The target was a DUF4258 domain-containing protein from Alphaproteobacteria.

Target sequence: MKSNDPWLPNVATDKLRAIARDPKFTIAYKLHAKERLAERNLIASDVLYALKYGFVYEQAIPATRQGFFRYRVECKTPNSGSRAIGVVVIPNHVGCYMKIVTVMWIDEFERRDGSIIGE

Starting minibinder: GKEFEKILKRLETLFDNLINKKDVEKSMNEIMNLLDKLSDSQQLEAYEHIKKYIKAKYGSKSGLSDDEFEKLVRTAFFGADNEDVVDEFIKVFQ

Co-folded model of the target and the binder:
Amino acid sequence: MKSNDPWLPNVATDKLRAIARDPKFTIAYKLHAKERLAERNLIASDVLYALKYGFVYEQAIPATRQGFFRYRVECKTPNSGSRAIGVVVIPNHVGCYMKIVTVMWIDEFERRDGSIIGE
Amino acid sequence: GKEFEKILKRLETLFDNLINKKDVEKSMNEIMNLLDKLSDSQQLEAYEHIKKYIKAKYGSKSGLSDDEFEKLVRTAFFGADNEDVVDEFIKVFQ
């Protein structure tokens, strides 16, 4: 990304949805994210659904790369039932690309002052 | 300009390094650093250049359709900081 400023949550929601719905969209999973999905009986379609229909509520956190940011998308998916999942992503809008860093159950985090982004 | 042409030549070398398993981690980092110096339109132009370069030099070894090749190179070009992405890219040319 060329901008050094992250998107605010409401803008991030719209931008991530636009990337995820683009026919050129490509996605990569870190191994950690694949492991987290398997542990929760979640699949790639849960991630894709969350990216297309979910919401960003929290401020972005800088990624290791300058000018890139981590966003957490939150969503209940058809497969997740009543539990919301969180999907941490680093988007690249120029390449129409996202890296999936990790996945979590939202109800297991956030309420204890812990950082979810580092997982 | 002349700076952009130098970046294109360097990117060619860095992708050669990846495919030949030479200095992979260093090359991954340098690719991303070079892209950070480019405007959005320059990144797209560089992507098209590198796609053509890789196809001309290595494309016969891939066995991929044009669509599969496009997806592979786009993912590697913009996701060069992801080890899994780079590993899959390298495997295609072995």

All structures and binding outcomes here came from computed predictions, and none was measured.

## Step 1: position 40

Asp40Tyr, in the binder's third helix, made predicted binding much weaker. The aspartate had hydrogen-bonded to the target's His93 and rested against Val94. The variant could not be placed reliably, so a poor fit for the bulky ring remained only an inference.

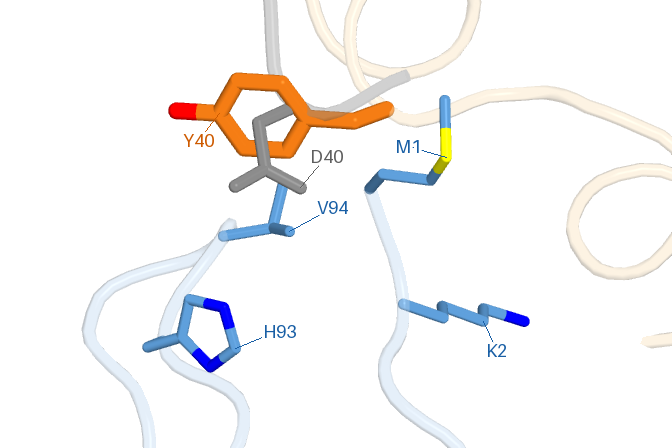
Asp40Tyr near target His93 and Val94, with the old side chain gray, the new one orange and target residues blue. These views use one predicted model apiece and draw its polar contacts as dashes; the text counts only contacts that most of the models share.

## Step 2: positions 74 and 85

Arg74Glu/Val85Asn was strongly disfavored by the calculation. Arg74, in the binder's fourth helix, had sat near the target's like-charged Lys24, while Val85 had grazed target Ala28 and Tyr97. Charge reversal might have relieved repulsion, but no dependable binding mode emerged, and the replacements' effects could not be separated.

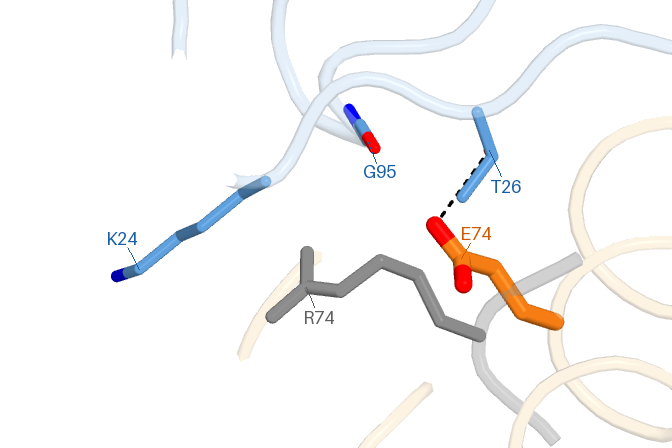
Arg74Glu with target Lys24, Thr26 and Gly95.

## Step 3: positions 33 and 74

Asn33Asp/Arg74Asp fell far behind in the prediction, with no trustworthy placement. Binder Asn33 had only brushed the target's Arg65. Both failed pairs had put an acid at 74, hinting that arginine offered more than its charge suggested, though neither tested that position alone.

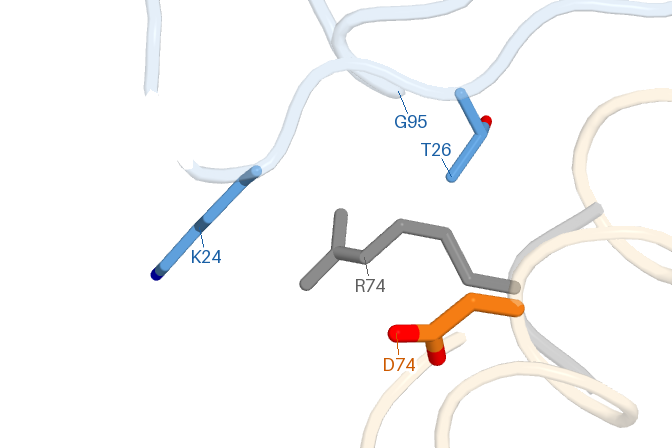
Arg74Asp laid onto the earlier design's pose, with target Lys24, Thr26 and Gly95.

## Step 4: position 35

With Leu35Ile, in the binder's second helix, predicted binding was stronger. Leucine had made no lasting target contact, and isoleucine just reached the target's Arg65. Binder Asp81 also gained a salt bridge to that arginine, suggesting an indirect benefit from altered packing. This became the working design.

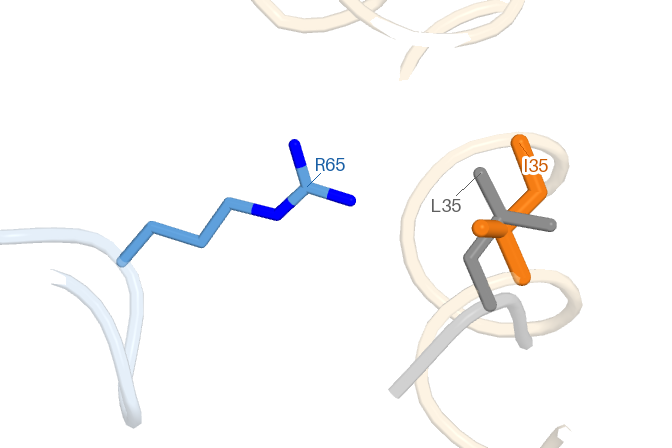
Leu35Ile beside target Arg65.

## Step 5: positions 43 and 75

Gln43Ile/Thr75Ala was predicted to destabilize the complex. Binder Ile43 lay against target Val94, as glutamine had. Ala75, lacking a hydroxyl, lost threonine's hydrogen bond to target Thr26 and most of its contact with Tyr97. Binder Lys71, Arg74 and Phe78 also lost packing against target Thr26, Lys24 and Val94, respectively. The fourth helix seemed to loosen, although either replacement could have contributed.

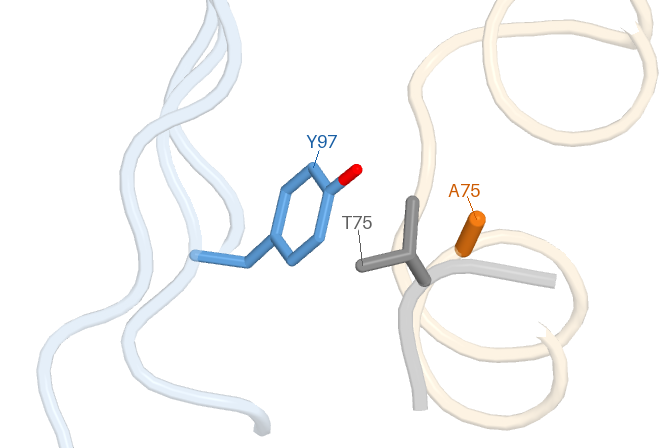
Thr75Ala near target Tyr97, with the old binder laid onto the new pose.

## Step 6: position 35

Ile35Phe came out behind the working design in the prediction. The ring still only skimmed target Arg65, and binder Met32 gained a backbone hydrogen bond to that residue. However, the binder's Asp81 lost its salt bridge to Arg65, and its Phe78 lost packing against target Asn92. The larger side chain may have shifted the surrounding interface.

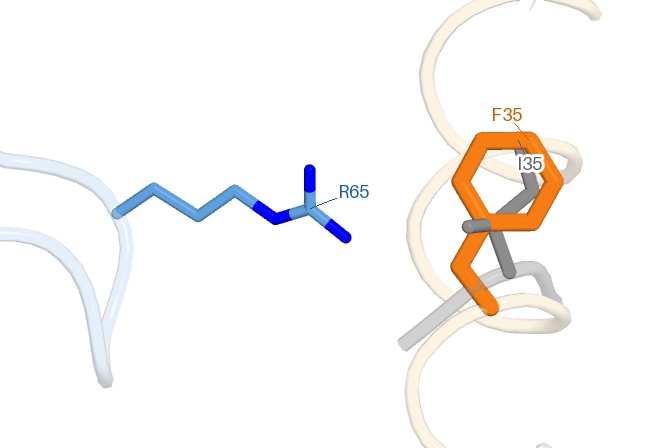
Ile35Phe beside target Arg65.

## Step 7: position 32

The calculation favored Met32Val, in the binder's second helix. Valine kept methionine's contact with target Arg65, while binder Asp81 now packed against that arginine too, and binder Phe78 gained a backbone hydrogen bond with target Asn92. The shorter side chain perhaps let the partners settle closer. Val32 joined Ile35 in the working design.

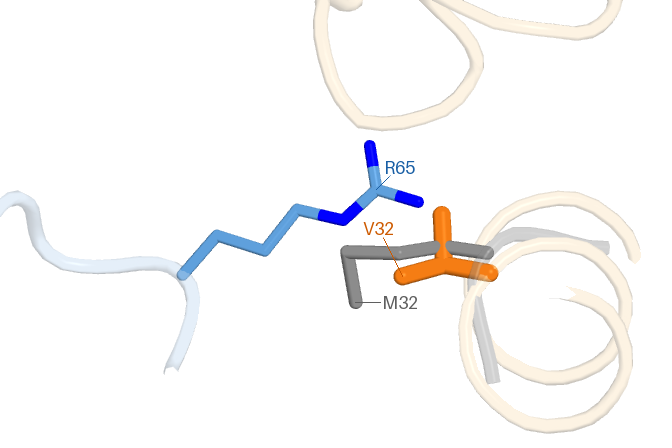
Met32Val beside target Arg65.

## Step 8: position 84

Asp84Asn, in the binder's fifth helix, left predicted binding essentially unchanged. Aspartate had lightly touched target Leu31, whereas asparagine hydrogen-bonded to the backbone of target Tyr29. Meanwhile, binder Phe78 lost its backbone hydrogen bond with target Asn92, possibly cancelling the gain. The replacement was not kept.

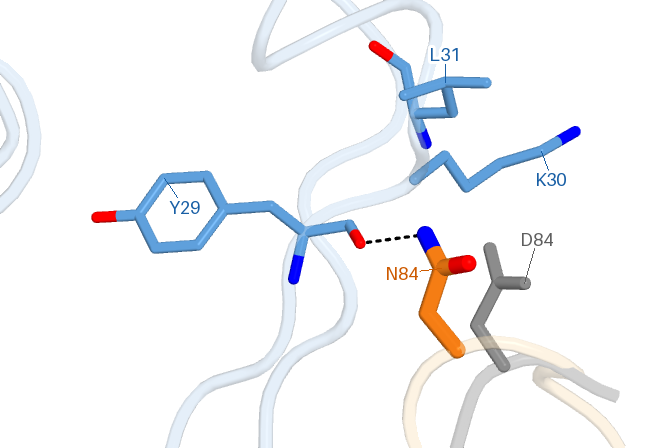
Asp84Asn with target Tyr29, Lys30 and Leu31.

## Step 9: positions 36 and 75

Predicted binding was far weaker with Asp36Asn/Thr75Ile. Asp36, in the binder's second helix, had formed a salt bridge with target Arg65, but neutral asparagine merely grazed Gln66. Ile75 leaned on target Thr26 without threonine's hydrogen bond or its packing on Tyr97. Each replacement removed a polar interaction, and either could have been costly.

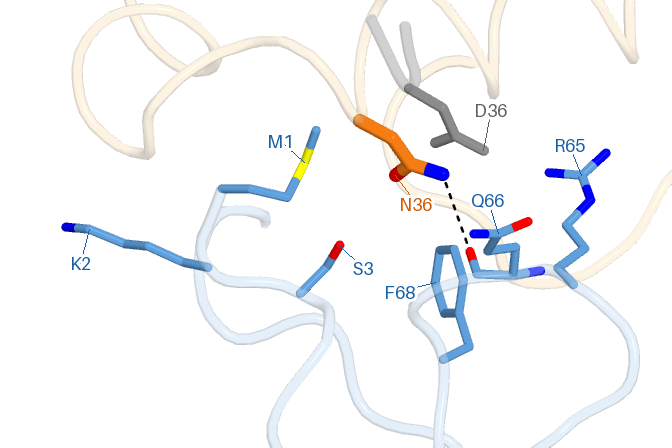
Asp36Asn with target Arg65, Gln66 and Phe68.

## Step 10: positions 37 and 78

Lys37Glu/Phe78Val was predicted to destabilize the complex severely, and the variant's placement was uncertain. Binder Lys37 had made no persistent target contact, whereas Phe78 had covered the target's Asn92, Val94 and Gly95. Losing the broad ring was the likelier cause, though this pair could not establish it.

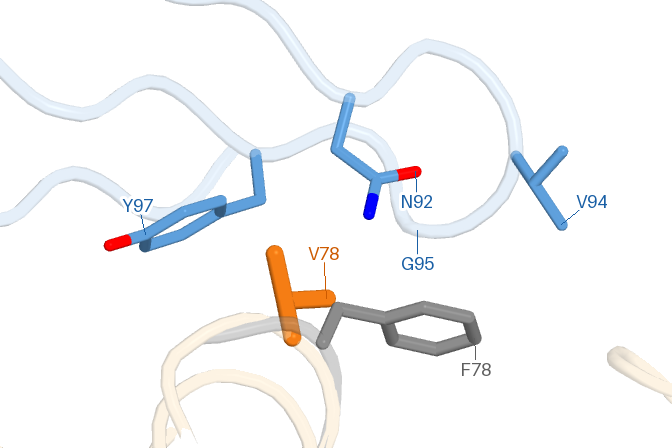
Phe78Val laid onto the earlier design's pose, with target Asn92, Val94, Gly95 and Tyr97.

## Step 11: position 36

On its own, Asp36Thr fell far behind in the prediction. Threonine rested against target Phe68 instead of forming a salt bridge with Arg65. Binder Asp81 also lost its packing and salt bridge with Arg65, and binder Phe78 its backbone hydrogen bond with target Asn92. The acid at 36 apparently helped hold the arginine where the rest of the interface needed it.

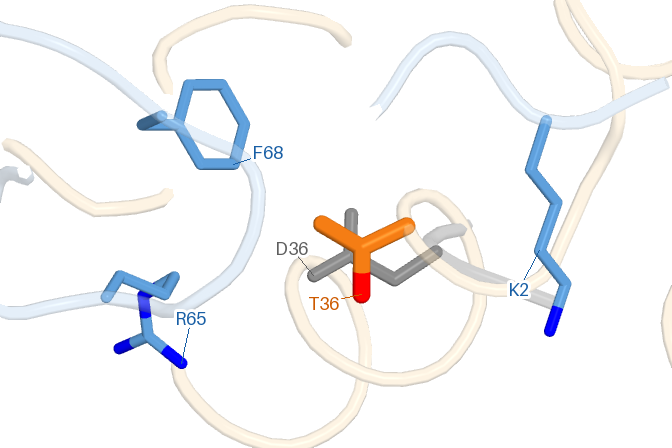
Asp36Thr with target Lys2, Arg65 and Phe68.

## Step 12: position 35

The calculation disfavored Ile35Ser. Serine made the same glancing contact with target Arg65 as isoleucine, so the contacts did not explain the loss. Since leucine and phenylalanine had also trailed isoleucine, its particular shape may have suited the binder's own packing.

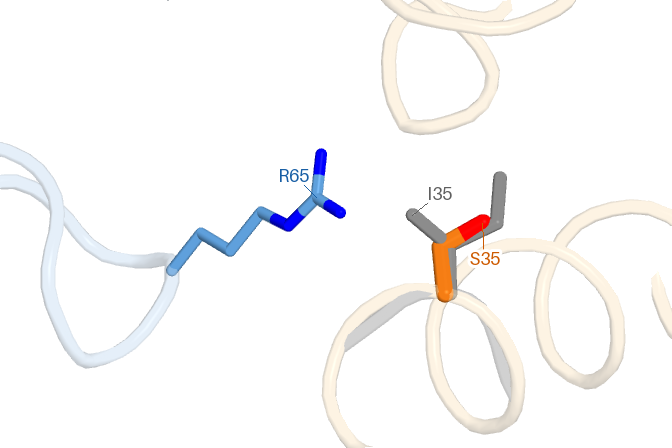
Ile35Ser beside target Arg65.

## Step 13: positions 36 and 37

Asp36Asn/Lys37Arg gave weaker predicted binding. This time binder Asn36 hydrogen-bonded to target Arg65, though without aspartate's charge pairing, and Arg37 stayed clear of the target, as lysine had. The binder's Phe78 gained a backbone hydrogen bond to Arg65, while its Asp81 stopped packing there. The result was consistent with a preference for negative charge at 36.

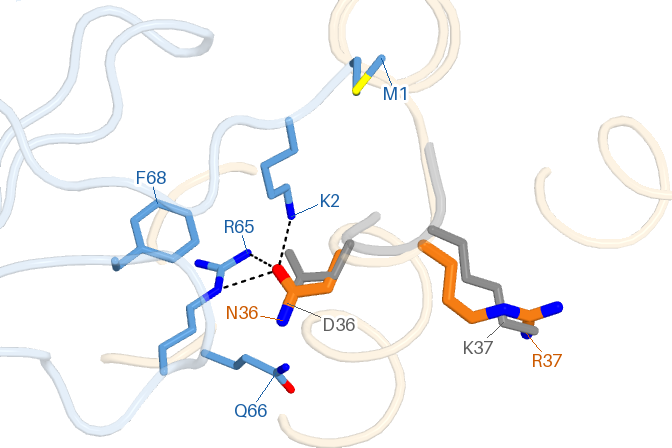
Asp36Asn/Lys37Arg with target Arg65, Gln66 and Phe68.

## Step 14: position 78

Phe78Gln was heavily disfavored by the calculation, which found no reliable arrangement of the complex. Phenylalanine had spread over target Asn92, Val94 and Gly95, and a flexible, polar side chain presumably could not replace that flat, hydrophobic surface. Here the loss traced to position 78 alone.

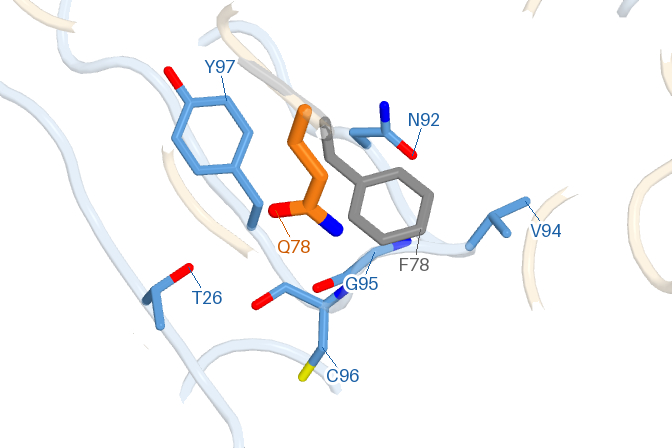
Phe78Gln laid onto the earlier design's pose, with target Asn92, Val94, Gly95 and Tyr97.

## Step 15: position 82

Asn82Arg, in the loop after the binder's fourth helix, was predicted to destabilize the complex. Asparagine had lain against target Lys99. Arginine touched both Lys30 and Lys99, bringing its positive charge close to theirs. Repulsion probably outweighed the added packing, including a contact regained between binder Gln43 and target Val94.

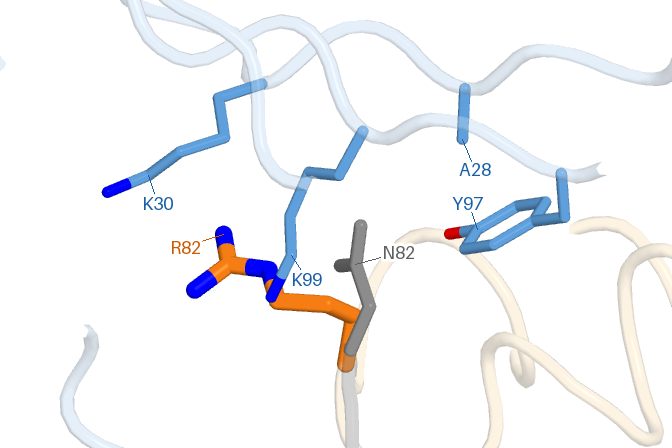
Asn82Arg with target Lys30, Tyr97 and Lys99.

## Step 16: position 78

Phe78Tyr came out behind in the prediction. Tyrosine lay against target Val94, Gly95 and Tyr97, but gave up both packing and the backbone hydrogen bond with Asn92. Binder Asp40 lost its hydrogen bond to target His93, and binder Arg74 approached the target's like-charged Lys24. Keeping a ring seemed to limit the damage, while the hydroxyl may have displaced it.

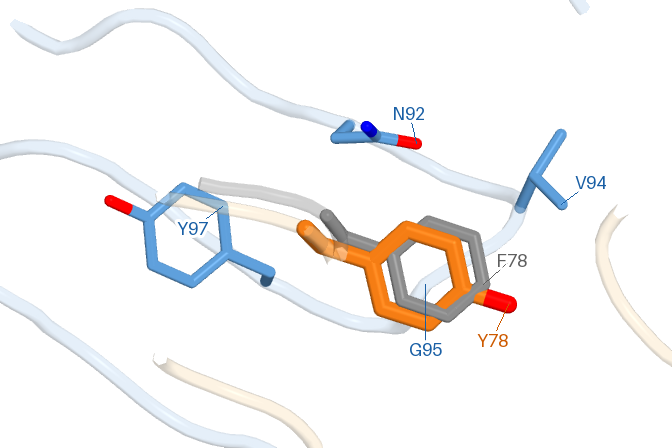
Phe78Tyr with target Asn92, Val94, Gly95 and Tyr97.

## Step 17: positions 28 and 82

Predicted binding was much stronger with Met28Arg/Asn82Asp. Binder Asp82 kept its packing against target Lys99 and formed salt bridges with Lys30 and Lys99, while position 28 had no sustained target contact before or after. Charge complementarity was the likely explanation, fitting arginine's poor showing at 82, although Asp82 was never tested alone. The gain came despite binder Asp40 losing its hydrogen bond to target His93. Both replacements entered the working design.

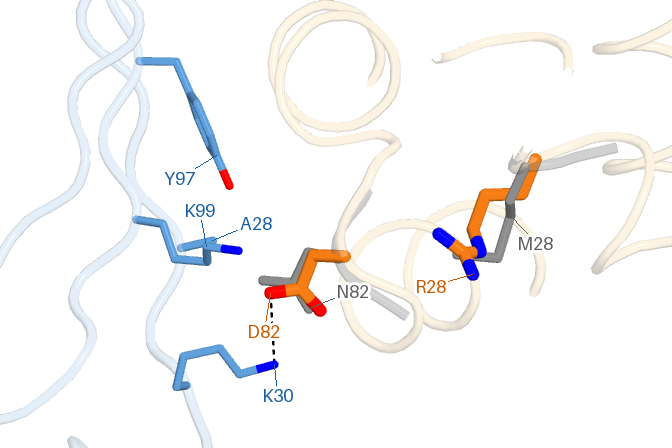
Asn82Asp and Met28Arg, with target Lys30, Tyr97 and Lys99.

## Step 18: positions 75 and 78

Thr75Ile/Phe78Ile was predicted to destabilize the complex greatly, and no credible binding mode remained. The binder gave up both the hydroxyl that had bonded to target Thr26 and the ring that had spanned Asn92, Val94, Gly95 and Tyr97. Hydrophobicity alone seemed insufficient, though the loss could not be divided between the positions.

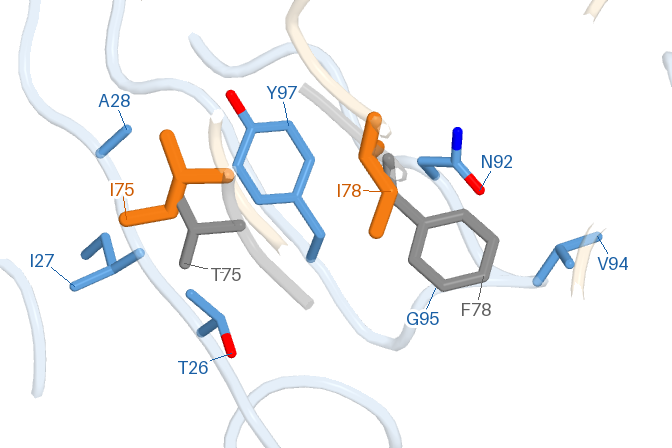
Phe78Ile and Thr75Ile with target Thr26, Asn92, Val94, Gly95 and Tyr97.

## Step 19: position 13

Thr13Lys, in the binder's first helix, came out about level in the prediction. Neither side chain engaged the target, and binder Arg74 moved near the target's like-charged Lys24 without evident cost. The replacement was not carried forward.

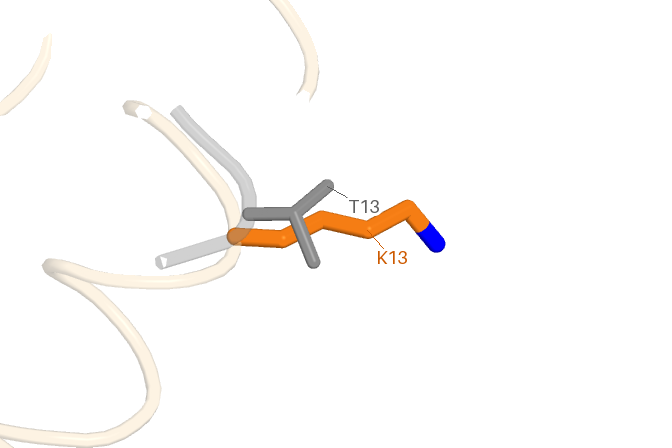
Thr13Lys, with no target residue close enough to be drawn.

## The final design

The best design was that of step 17, carrying Met28Arg/Met32Val/Leu35Ile/Asn82Asp. Its predicted binding was far stronger than the starting design's, and its interface was modelled with confidence.

Final sequence: GKEFEKILKRLETLFDNLINKKDVEKSRNEIVNLIDKLSDSQQLEAYEHIKKYIKAKYGSKSGLSDDEFEKLVRTAFFGADDEDVVDEFIKVFQ

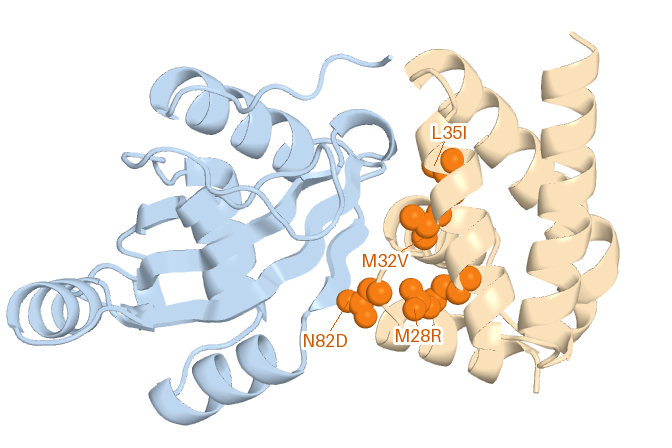
The whole final complex, with the target pale blue, the binder pale orange and side chains that differ from the start as orange spheres.

The predictions favored acidic side chains facing the target's basic residues: binder Asp36 at Arg65, Asp81 at Arg65 and Lys99, and Asp82 at Lys30 and Lys99. They also favored phenylalanine at binder position 78, covering target Asn92, Val94, Gly95 and Tyr97. Beside it, binder Thr75 supplied a hydrogen bond to target Thr26 and packing against Tyr97, and every variant lacking it fared worse, though always with another replacement present.

Near target Arg65, the calculation preferred the β-branched Val32 and Ile35 in the binder, probably for their effects on neighboring contacts. Binder Asp40, Gln43 and Leu44 completed the interface around target Val94.

The predictions argued against a neutral residue at binder position 36, a positive one at 82, tyrosine at 40, and any of the tested substitutes for Phe78. Paired replacements also cautioned against an acid at 74. Despite its nearness to target Lys24, Arg74 ended up packed against Lys24 and Thr26 and hydrogen-bonded to the backbone of Gly95, so a nearby like charge was not by itself a reason to remove a side chain.